Target: plasmid stabilization protein, from unclassified Bacteroidota.

Target sequence: MRIILRIKAQKSISDIAEYIENNGFPGTALSFIARIEKFTESLVIFPNKYPICRQQKFTKRSYRCAVFESDYIFVFKAVNNQLIIYNIIHSKRLK

Starting binder: MEEEEEFFSPSLFFAAMILMFRIKWYARRTSNEELERVSRNFEAGFRAAMRADEDEDEDEDEEEEEEAIEIAIEKLEALLKEA

Predicted starting complex, target first:
Amino acid sequence: MRIILRIKAQKSISDIAEYIENNGFPGTALSFIARIEKFTESLVIFPNKYPICRQQKFTKRSYRCAVFESDYIFVFKAVNNQLIIYNIIHSKRLK
Amino acid sequence: MEEEEEFFSPSLFFAAMILMFRIKWYARRTSNEELERVSRNFEAGFRAAMRADEDEDEDEDEEEEEEAIEIAIEKLEALLKEA
């Protein structure tokens, strides 16, 4: 299954990593990036085990939501042998 | 190459992010002002490319952005070797 990381998701990862770099210990942002990459790869294994997102704008398109480390939500869909990650959102923003 | 390929490869994206943050950390640790300036310029271009596509979601020329990022990675790696 091929992974596609949409530009909005890439921007979100960049924004989060920058925040961590500016507000955390040295190397914390690098660790985050590596863990995000690994989690992204793990989504390929059983993408359907993750629930359909509850937010109406995502439900209409059948996006799934996977929680990463209690704080971040991957919004994605598996179609045509592709895992398409549309965005990564901080869970507090999804209220 | 254009339709079936992601126009922004996850491998390329993660490699660029890792390299960018390694350079920032190294420049800060060594107080290398030139390397810090170069890393800021690269980051600004990287984020500007992403910002241009932010609200539209579609039909952007992301293939050009990926190529630009590959070129920028080469430049940053060369600078790291000199430092």

Structures and binding effects alike are computed here, not measured: each verdict rests on how a structure prediction model scored the interface.

## Mutant 1: position 5

Tighter or looser binding after E5Y?

Prediction: Neither, really; predicted binding is about the same, and the running best stays as it was. On the binder, residue 5 sits in the loop ahead of helix 1. Glu5 has no steady contact with the target, whereas Tyr5 rests against the target's Ile7, and the modelled pose shifts. The added contact is probably too small a gain to matter.

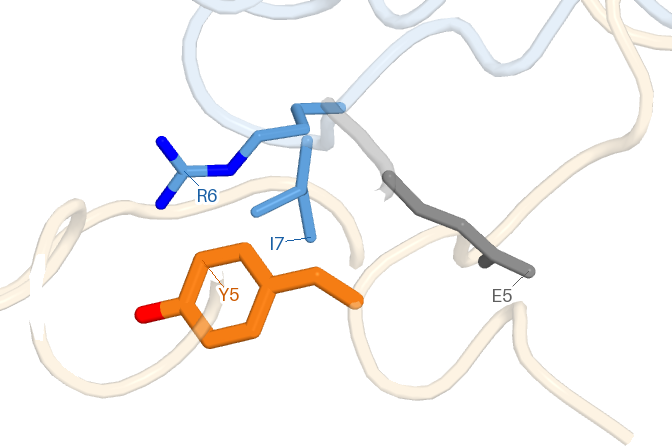
Close-up of E5Y, with the old binder laid onto the new pose: old side chain gray, new one orange, target residues Arg6 and Ile7 blue. In every panel, a dashed line is a polar contact in that particular model; the text counts only contacts that most of the models share.

## Mutant 2: positions 5 and 57

Would the E5D + D57L mutant bind the target better or worse than the running best?

Prediction: Neither; it is expected to bind about the same, so the running best is unchanged. In the binder's first loop, Asp5 only grazes the target's Arg6 and Ile7. In the loop after helix 2, Asp57 touches nothing steadily, while Leu57 lies against the target's Ile7 and Lys8. The pose shifts again. A nonpolar side chain can plausibly settle beside Ile7, but here that seems to bring no net benefit.

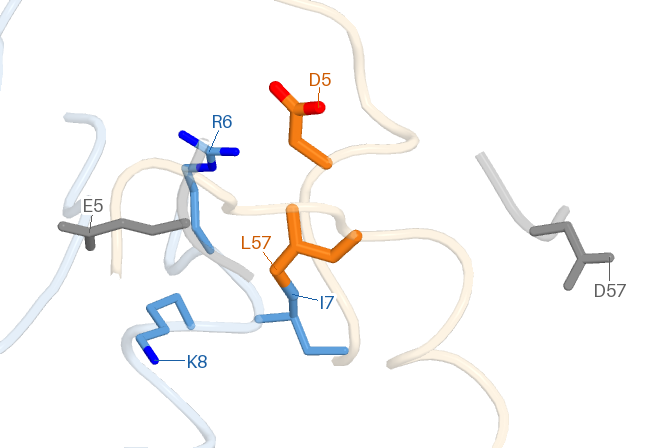
Close-up of E5D + D57L, with the old binder laid onto the new pose and target residues Arg6, Ile7 and Lys8 drawn.

## Mutant 3: positions 4 and 47

Is the E4D + R47M mutant predicted to strengthen or weaken binding to the target?

Prediction: Neither; predicted binding stays about the same, and neither change is kept. Binder residue 47 is in helix 2. Arg47 hydrogen-bonds to the target's Ser14 and forms a salt bridge with its Asp15, but also sits near the like-charged Lys11. Met47 keeps only packing on Ser14. Residue 4, in the first loop, makes slight contact either way, and Glu6 gains a side-chain hydrogen bond to the backbone of the target's Leu5. Losing the attraction to Asp15 may be offset by losing the repulsion from Lys11.

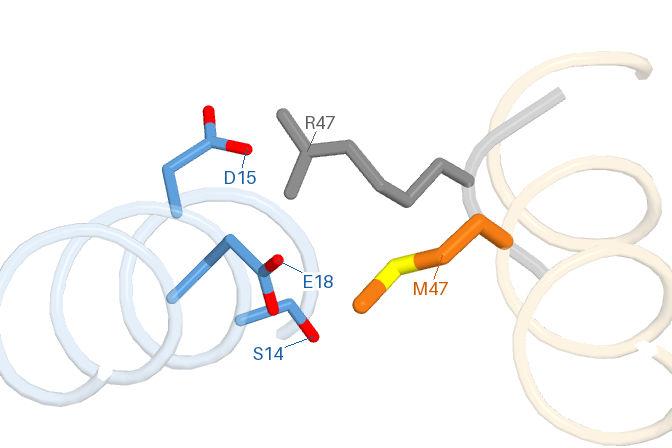
Close-up of R47M, with target residues Ser14, Asp15 and Glu18 drawn.

## Mutant 4: position 57

Predict the direction in which D57N shifts affinity for the target.

Prediction: Neither direction; affinity is likely unchanged, and the running best stands. Neither Asp57 nor Asn57, in the binder's loop after helix 2, holds a steady contact with the target. The pose shifts, but removing a charge this far from any partner would be expected to do little.

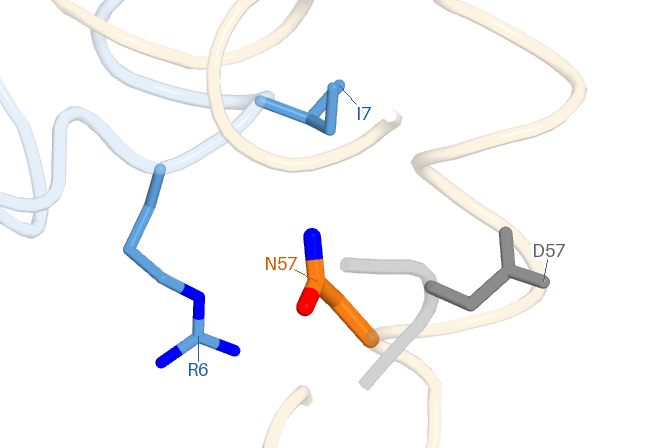
Close-up of D57N, with the old binder laid onto the new pose and target residues Arg6 and Ile7 drawn.

## Mutant 5: positions 4, 28, 51 and 57

With respect to the target, does the E4Y + R28K + R51L + D57S mutant of the binder bind more tightly than the running best?

Prediction: No, binding is essentially unchanged by the model's reckoning, and none of the four changes is kept. In the binder's first loop, Glu4 makes only slight contact, while Tyr4 packs against the target's Arg6 and Ile84. Lys28, in helix 1, keeps Arg28's positive charge and its faint touch on Glu21. In helix 2, Leu51 grazes Lys11 just as Arg51 does, and Ser57 touches nothing steadily. One modest gain at Tyr4 is apparently not enough to shift the balance.

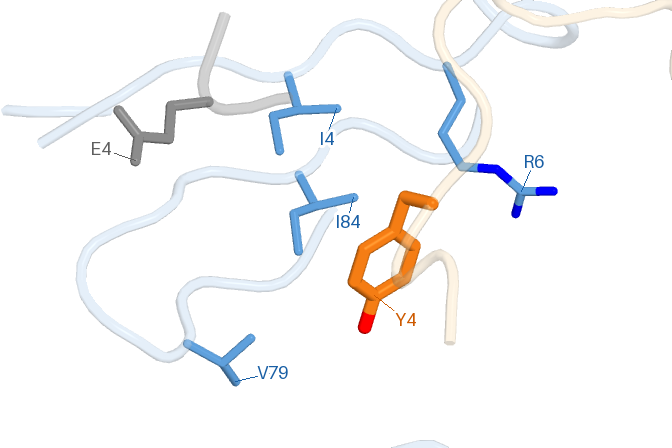
Close-up of E4Y, with the old binder laid onto the new pose and target residues Ile4, Arg6, Val79 and Ile84 drawn.

## Mutant 6: positions 18 and 25

Does I18R + W25D leave the binding affinity of the binder intact?

Prediction: No, affinity actually increases, and both changes join the running best. Both residues lie in the binder's helix 1. Ile18 packs on the target's Leu30 and Ile33; Arg18 instead forms a salt bridge with Glu37. Trp25 packs on Pro26; the side chain of Asp25 hydrogen-bonds to the backbone of Gly27, though it also sits near the like-charged Glu21. The pose shifts, and Met50 loses its packing on Gln10. The new charge pairing with Glu37 is a plausible source of the gain, but the two changes cannot be separated.

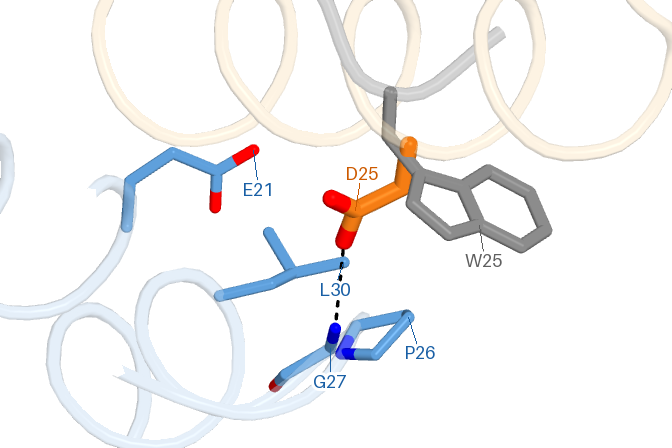
Close-up of W25D, with target residues Glu21, Pro26, Gly27 and Leu30 drawn.

## Mutant 7: positions 8 and 50

Tighter or looser binding after F8L + M50I?

Prediction: Neither, really; the model expects about the same binding, and the running best keeps Phe8 and Met50. In the binder's first loop, the backbone of residue 8 hydrogen-bonds to the target's Gln10 with either side chain. In helix 2, Met50 packs on Lys11, while Ile50 only brushes Ile7 and Lys11. Both swaps trade one nonpolar side chain for another, which may be why so little changes.

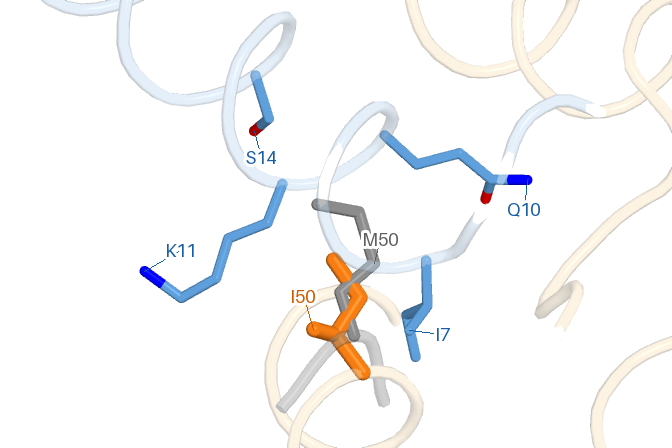
Close-up of M50I, with target residues Ile7, Gln10, Lys11 and Ser14 drawn.

## Mutant 8: position 18

Would the R18P mutant bind the target better or worse than the running best?

Prediction: Worse than the running best, by the model's estimate, so Arg18 stays. In helix 1 of the binder, Arg18 forms a salt bridge with the target's Glu37. With Pro18 the model gives no placement reliable enough to read contacts from. Proline fits poorly within a helix and carries no charge for Glu37, which probably accounts for the loss.

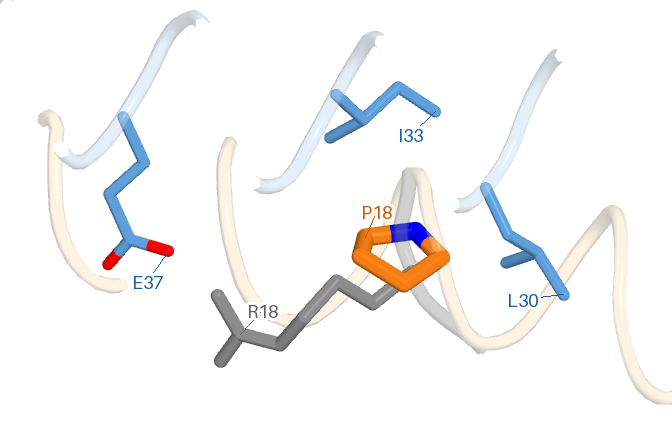
Close-up of R18P, with target residues Leu30, Ile33 and Glu37 drawn.

## Mutant 9: positions 8 and 14

Is the F8H + F14A mutant predicted to strengthen or weaken binding to the target?

Prediction: Predicted to weaken it, by a large margin; the running best is unchanged. Phe14, in the binder's helix 1, packs on the target's Leu5, Ile13 and Glu37, while the backbone of Phe8 hydrogen-bonds to Gln10. No trustworthy pose emerges for the mutant, so its contacts cannot be read. Alanine is probably too small to replace Phe14's packing, though this pair alone does not show which change does the harm.

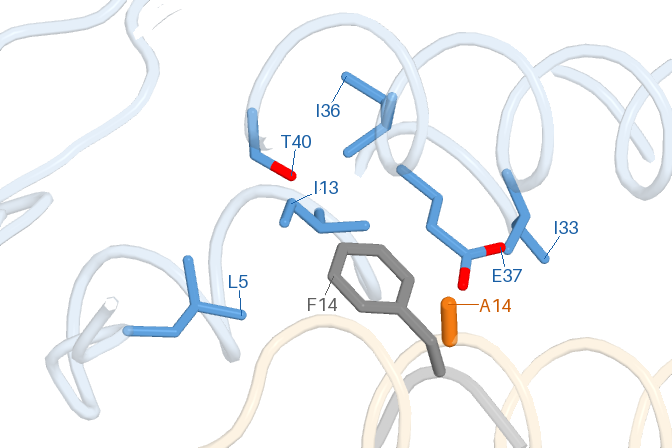
Close-up of F14A, with target residues Leu5, Ile13, Ile33, Ile36, Glu37 and Thr40 drawn.

## Mutant 10: positions 8 and 21

Predict the direction in which F8L + F21Y shifts affinity for the target.

Prediction: Upward; affinity likely rises, and both changes are carried forward. In helix 1 of the binder, Tyr21 keeps Phe21's packing on the target's Ala17, Glu21, Ala29 and Ile33, adds Pro26 and Leu30, and makes a side-chain hydrogen bond to the backbone of Glu18. Nearby, Lys24 gains a salt bridge with Glu21, and both Lys24 and Asp25 now pack on Pro26. Leu8 keeps the backbone hydrogen bond to Gln10. Tyrosine retains the aromatic ring and adds a polar group, a likely advantage here, although F8L came along with it.

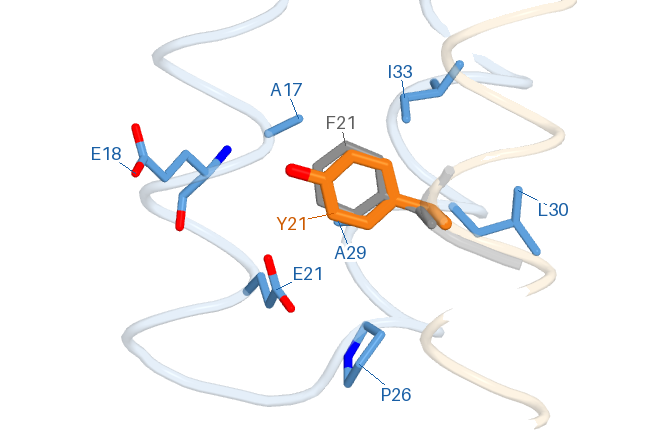
Close-up of F21Y, with target residues Ala17, Glu18, Glu21, Pro26, Ala29, Leu30 and Ile33 drawn.

## Mutant 11: position 14

With respect to the target, does the F14K mutant of the binder bind more tightly than the running best?

Prediction: No; binding is computed to be far weaker, and Phe14 stays. Phe14 packs on the target's Leu5, Ile13, Glu37 and Thr40 from the binder's helix 1. Lys14 yields no dependable pose. This is a single change, so the loss belongs to position 14: a charged side chain is presumably a poor substitute for an aromatic one beside Leu5 and Ile13.

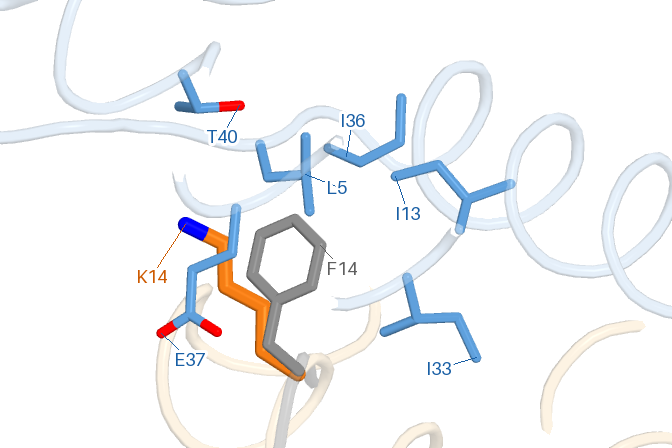
Close-up of F14K, with target residues Leu5, Ile13, Ile33, Ile36, Glu37 and Thr40 drawn.

## Mutant 12: positions 4, 6, 21 and 50

Does E4Q + E6H + Y21W + M50Y leave the binding affinity of the binder intact?

Prediction: No, affinity drops sharply in the model, and all four changes are left behind. In the binder's first loop, Gln4 loses packing on the target's Ile84, and His6 loses both packing on Ile4 and a hydrogen bond to the backbone of Leu5. In helix 1, Trp21 still packs broadly but gives up Pro26, Leu30 and the hydrogen bond to Glu18's backbone. In helix 2, Tyr50 exchanges Lys11 for Ile7 and Gln10. Lys24 and Asp25 also lose their packing on Pro26. The combined losses probably outweigh what Tyr50 gains, but no single change can be blamed.

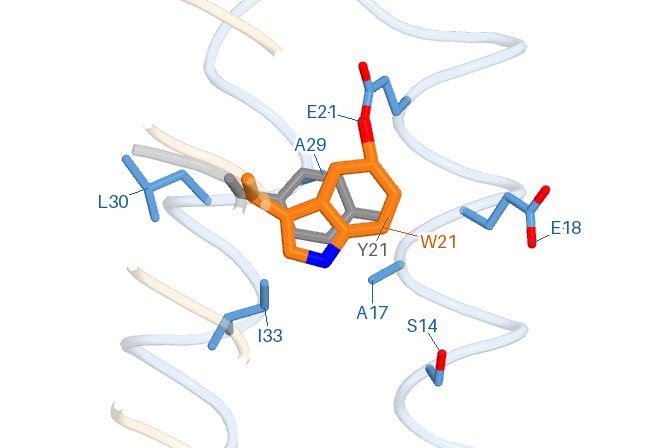
Close-up of Y21W, with target residues Ser14, Ala17, Glu18, Glu21, Ala29, Leu30 and Ile33 drawn.

## Mutant 13: positions 6, 7, 13 and 18

Tighter or looser binding after E6I + F7A + F13Y + R18A?

Prediction: Looser, on the model's estimate; the running best stays put. In the binder's first loop, Ile6 loses Glu6's contacts with the target's Ile4 and Leu5, and Ala7 no longer packs on Ile7. In helix 1, Ala18 gives up the salt bridge with Glu37. Tyr13, by contrast, keeps Phe13's packing on Leu5, Gln10 and Ile13 and adds hydrogen bonds to Ser14 and to the backbones of Gln10 and Ser14. Those gains evidently do not make up for the losses elsewhere, though the four changes cannot be told apart.

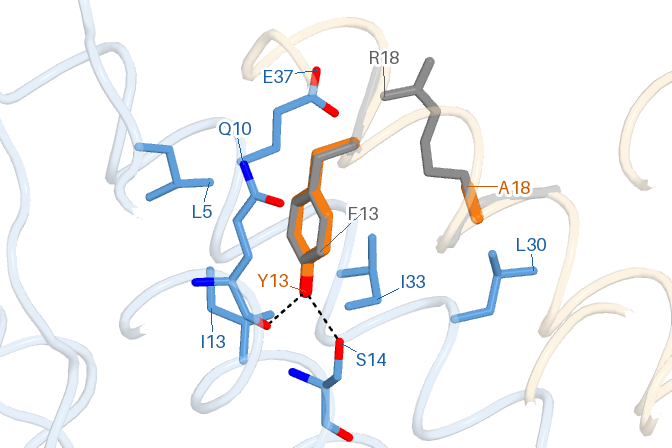
Close-up of F13Y + R18A, with target residues Leu5, Gln10, Ile13, Ser14, Leu30, Ile33 and Glu37 drawn.

## Mutant 14: position 13

Would the F13G mutant bind the target better or worse than the running best?

Prediction: Far worse than the running best, as modelled, so Phe13 remains. Phe13, in the binder's helix 1, packs on the target's Leu5, Gln10 and Ile13; Gly13 merely grazes Gln10. The pose shifts, and the first loop loses its contacts through Glu4, Glu5 and Glu6. A few new contacts appear, such as Phe14 on Ile36, without rescuing the mutant. Glycine has no side chain to fill the space, the likeliest reason for the fall.

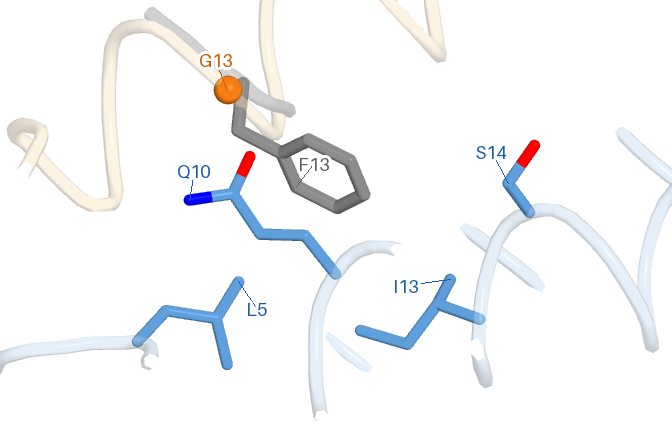
Close-up of F13G, with target residues Leu5, Gln10, Ile13 and Ser14 drawn.

## Mutant 15: positions 8 and 28

Is the L8N + R28E mutant predicted to strengthen or weaken binding to the target?

Prediction: Predicted to weaken it; neither change is kept. In the binder's first loop, Asn8 lacks the backbone hydrogen bond that Leu8 makes to the target's Gln10. In helix 1, Glu28 packs on Pro26 just as Arg28 does. The pose shifts, and Glu4, Glu5 and Glu6 lose contacts with Ile84, Ile7 and Ile4. The loosened loop is the clearest clue to the weakening, but the pair leaves the cause unresolved.

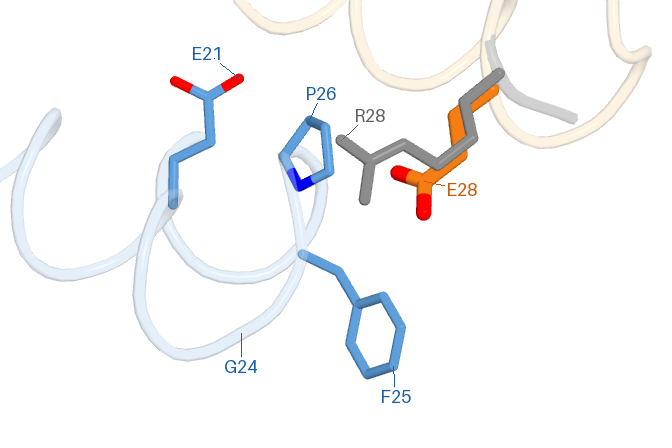
Close-up of R28E, with target residues Glu21, Gly24, Phe25 and Pro26 drawn.

## Mutant 16: position 56

Predict the direction in which E56H shifts affinity for the target.

Prediction: Upward; affinity likely rises, and His56 joins the running best. Yet neither Glu56 nor His56, in the binder's helix 2, has a steady contact with the target. The contacts do not explain this result.

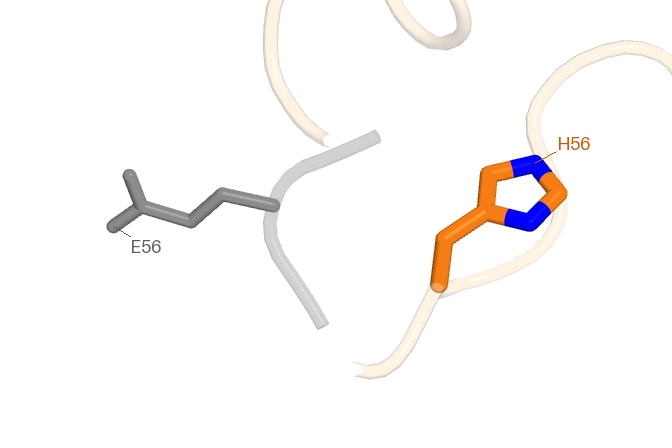
Close-up of E56H, with the old binder laid onto the new pose; no target residue is close enough to be drawn.

## Mutant 17: position 7

With respect to the target, does the F7E mutant of the binder bind more tightly than the running best?

Prediction: No; binding is weaker in the model, and Phe7 stays. In the binder's first loop, Phe7 packs on the target's Ile7. Glu7 still does, and adds a salt bridge with Arg6, but neighboring Glu6 loses its packing on Ile4 and its hydrogen bond to Leu5's backbone. A charged residue probably suits the spot beside Ile7 less well than an aromatic one, even with Arg6 in reach.

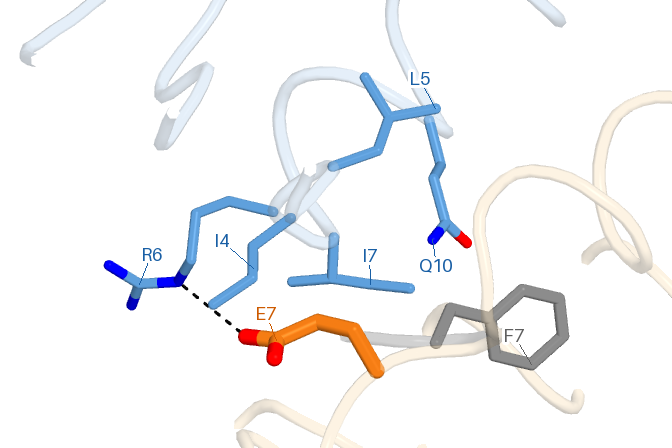
Close-up of F7E, with target residues Ile4, Leu5, Arg6, Ile7 and Gln10 drawn.

## Mutant 18: positions 2, 10, 46 and 47

Does E2L + P10V + F46Y + R47E leave the binding affinity of the binder intact?

Prediction: No, affinity drops by a wide margin in the model, and the running best is unchanged. In the binder's first loop, Leu2 loses a salt bridge with the target's Arg61. Val10, in helix 1, keeps Pro10's packing on Ile3 and Leu5. In helix 2, Tyr46 gains a hydrogen bond to Ser14, but Glu47 replaces Arg47's hydrogen bonds to Ser14 and salt bridge with Glu18 by a like charge near Glu18. Lys24 also loses its salt bridge with Glu21. Reversing the charge at position 47 is a likely contributor, not an isolated cause.

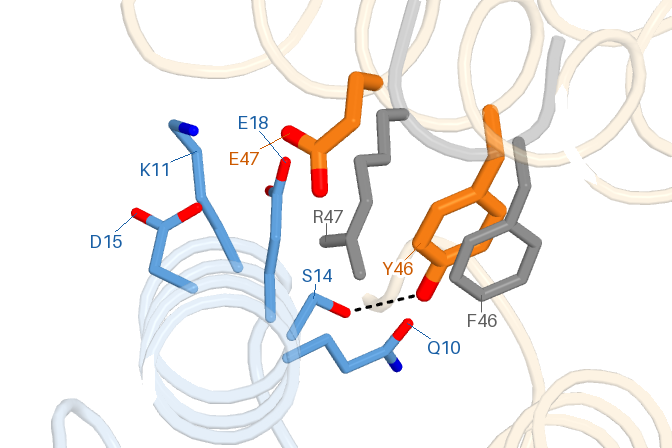
Close-up of R47E + F46Y, with target residues Gln10, Lys11, Ser14, Asp15 and Glu18 drawn.

## Mutant 19: positions 43, 53, 54 and 57

Tighter or looser binding after E43K + D53Q + E54A + D57N?

Prediction: Tighter, according to the model, and all four changes are carried forward. In the binder's helix 2, Glu43 sits near the like-charged Glu21 of the target; Lys43 forms salt bridges with both Glu18 and Glu21. Gln53 and Ala54 now pack on Ile7, where Asp53 and Glu54 made only slight contacts. Asn57 still touches nothing steadily, and Tyr21 gains a hydrogen bond to Glu21. Turning repulsion into attraction at position 43 is the most natural explanation, though the changes were not tested apart.

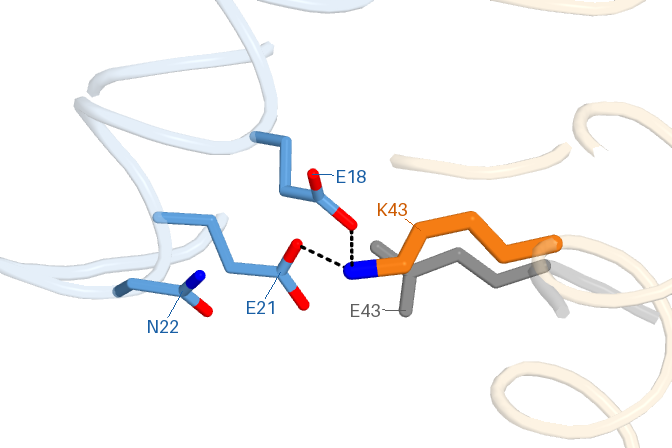
Close-up of E43K, with target residues Glu18, Glu21 and Asn22 drawn.

## The overall best

The last running best is the overall best, and it is predicted to bind far better than the start. It carries F8L, I18R, F21Y, W25D, E43K, D53Q, E54A, E56H and D57N.

Final binder: MEEEEEFLSPSLFFAAMRLMYRIKDYARRTSNEELERVSRNFKAGFRAAMRAQADHNEDEDEEEEEEAIEIAIEKLEALLKEA

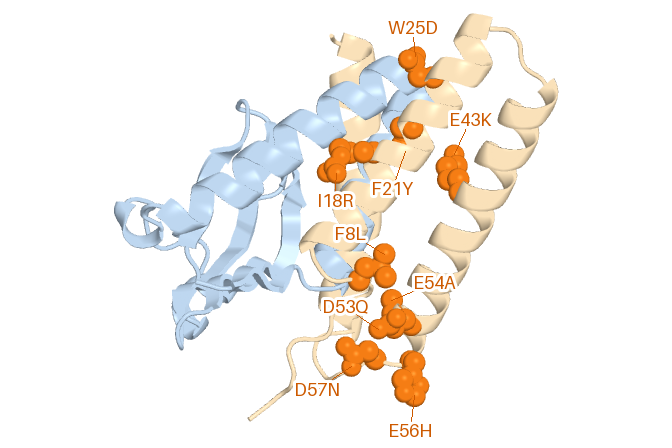
The whole final complex, with the target pale blue, the binder pale orange, and the side chains that differ from the start shown as orange spheres.

## What this target wants from a binder

The predictions favor a large aromatic core on helix 1. Phe13 and Phe14 cover the target's Leu5 and Ile13, and single changes to Gly13 or Lys14 cost a great deal. Tyr21 suits the stretch from Ala17 to Ile33, pairing a ring with a polar group; Trp21 appeared only within a losing group, so its own effect is unknown.

Around that core, the target's acidic residues call for positive charge: Arg18 toward Glu37, and Lys43 and Arg47 toward Glu18 and its neighbors. Proline at 18 is disfavored. Met47 was tolerated in the starting design, while Glu47 appeared only in a mutant that fell far.

In the first loop, the predictions favor an aromatic Phe7 against Ile7, and Glu7 is worse on its own. Position 8 accepts Phe or Leu, while Asn and His came only in losing pairs. Glu4, Glu5 and Glu6 hold useful contacts in the final design, yet positions 4 and 5 took several substitutions in the starting design without a change in predicted binding.

On helix 2, Gln53 and Ala54 beside Ile7 arrived with Lys43, so their share is uncertain. Position 57 looks permissive, and the benefit of His56 remains unexplained. What to avoid, then, is shrinking or charging the aromatic core, breaking helix 1 with proline, and placing negative charge opposite Glu18 and Glu21.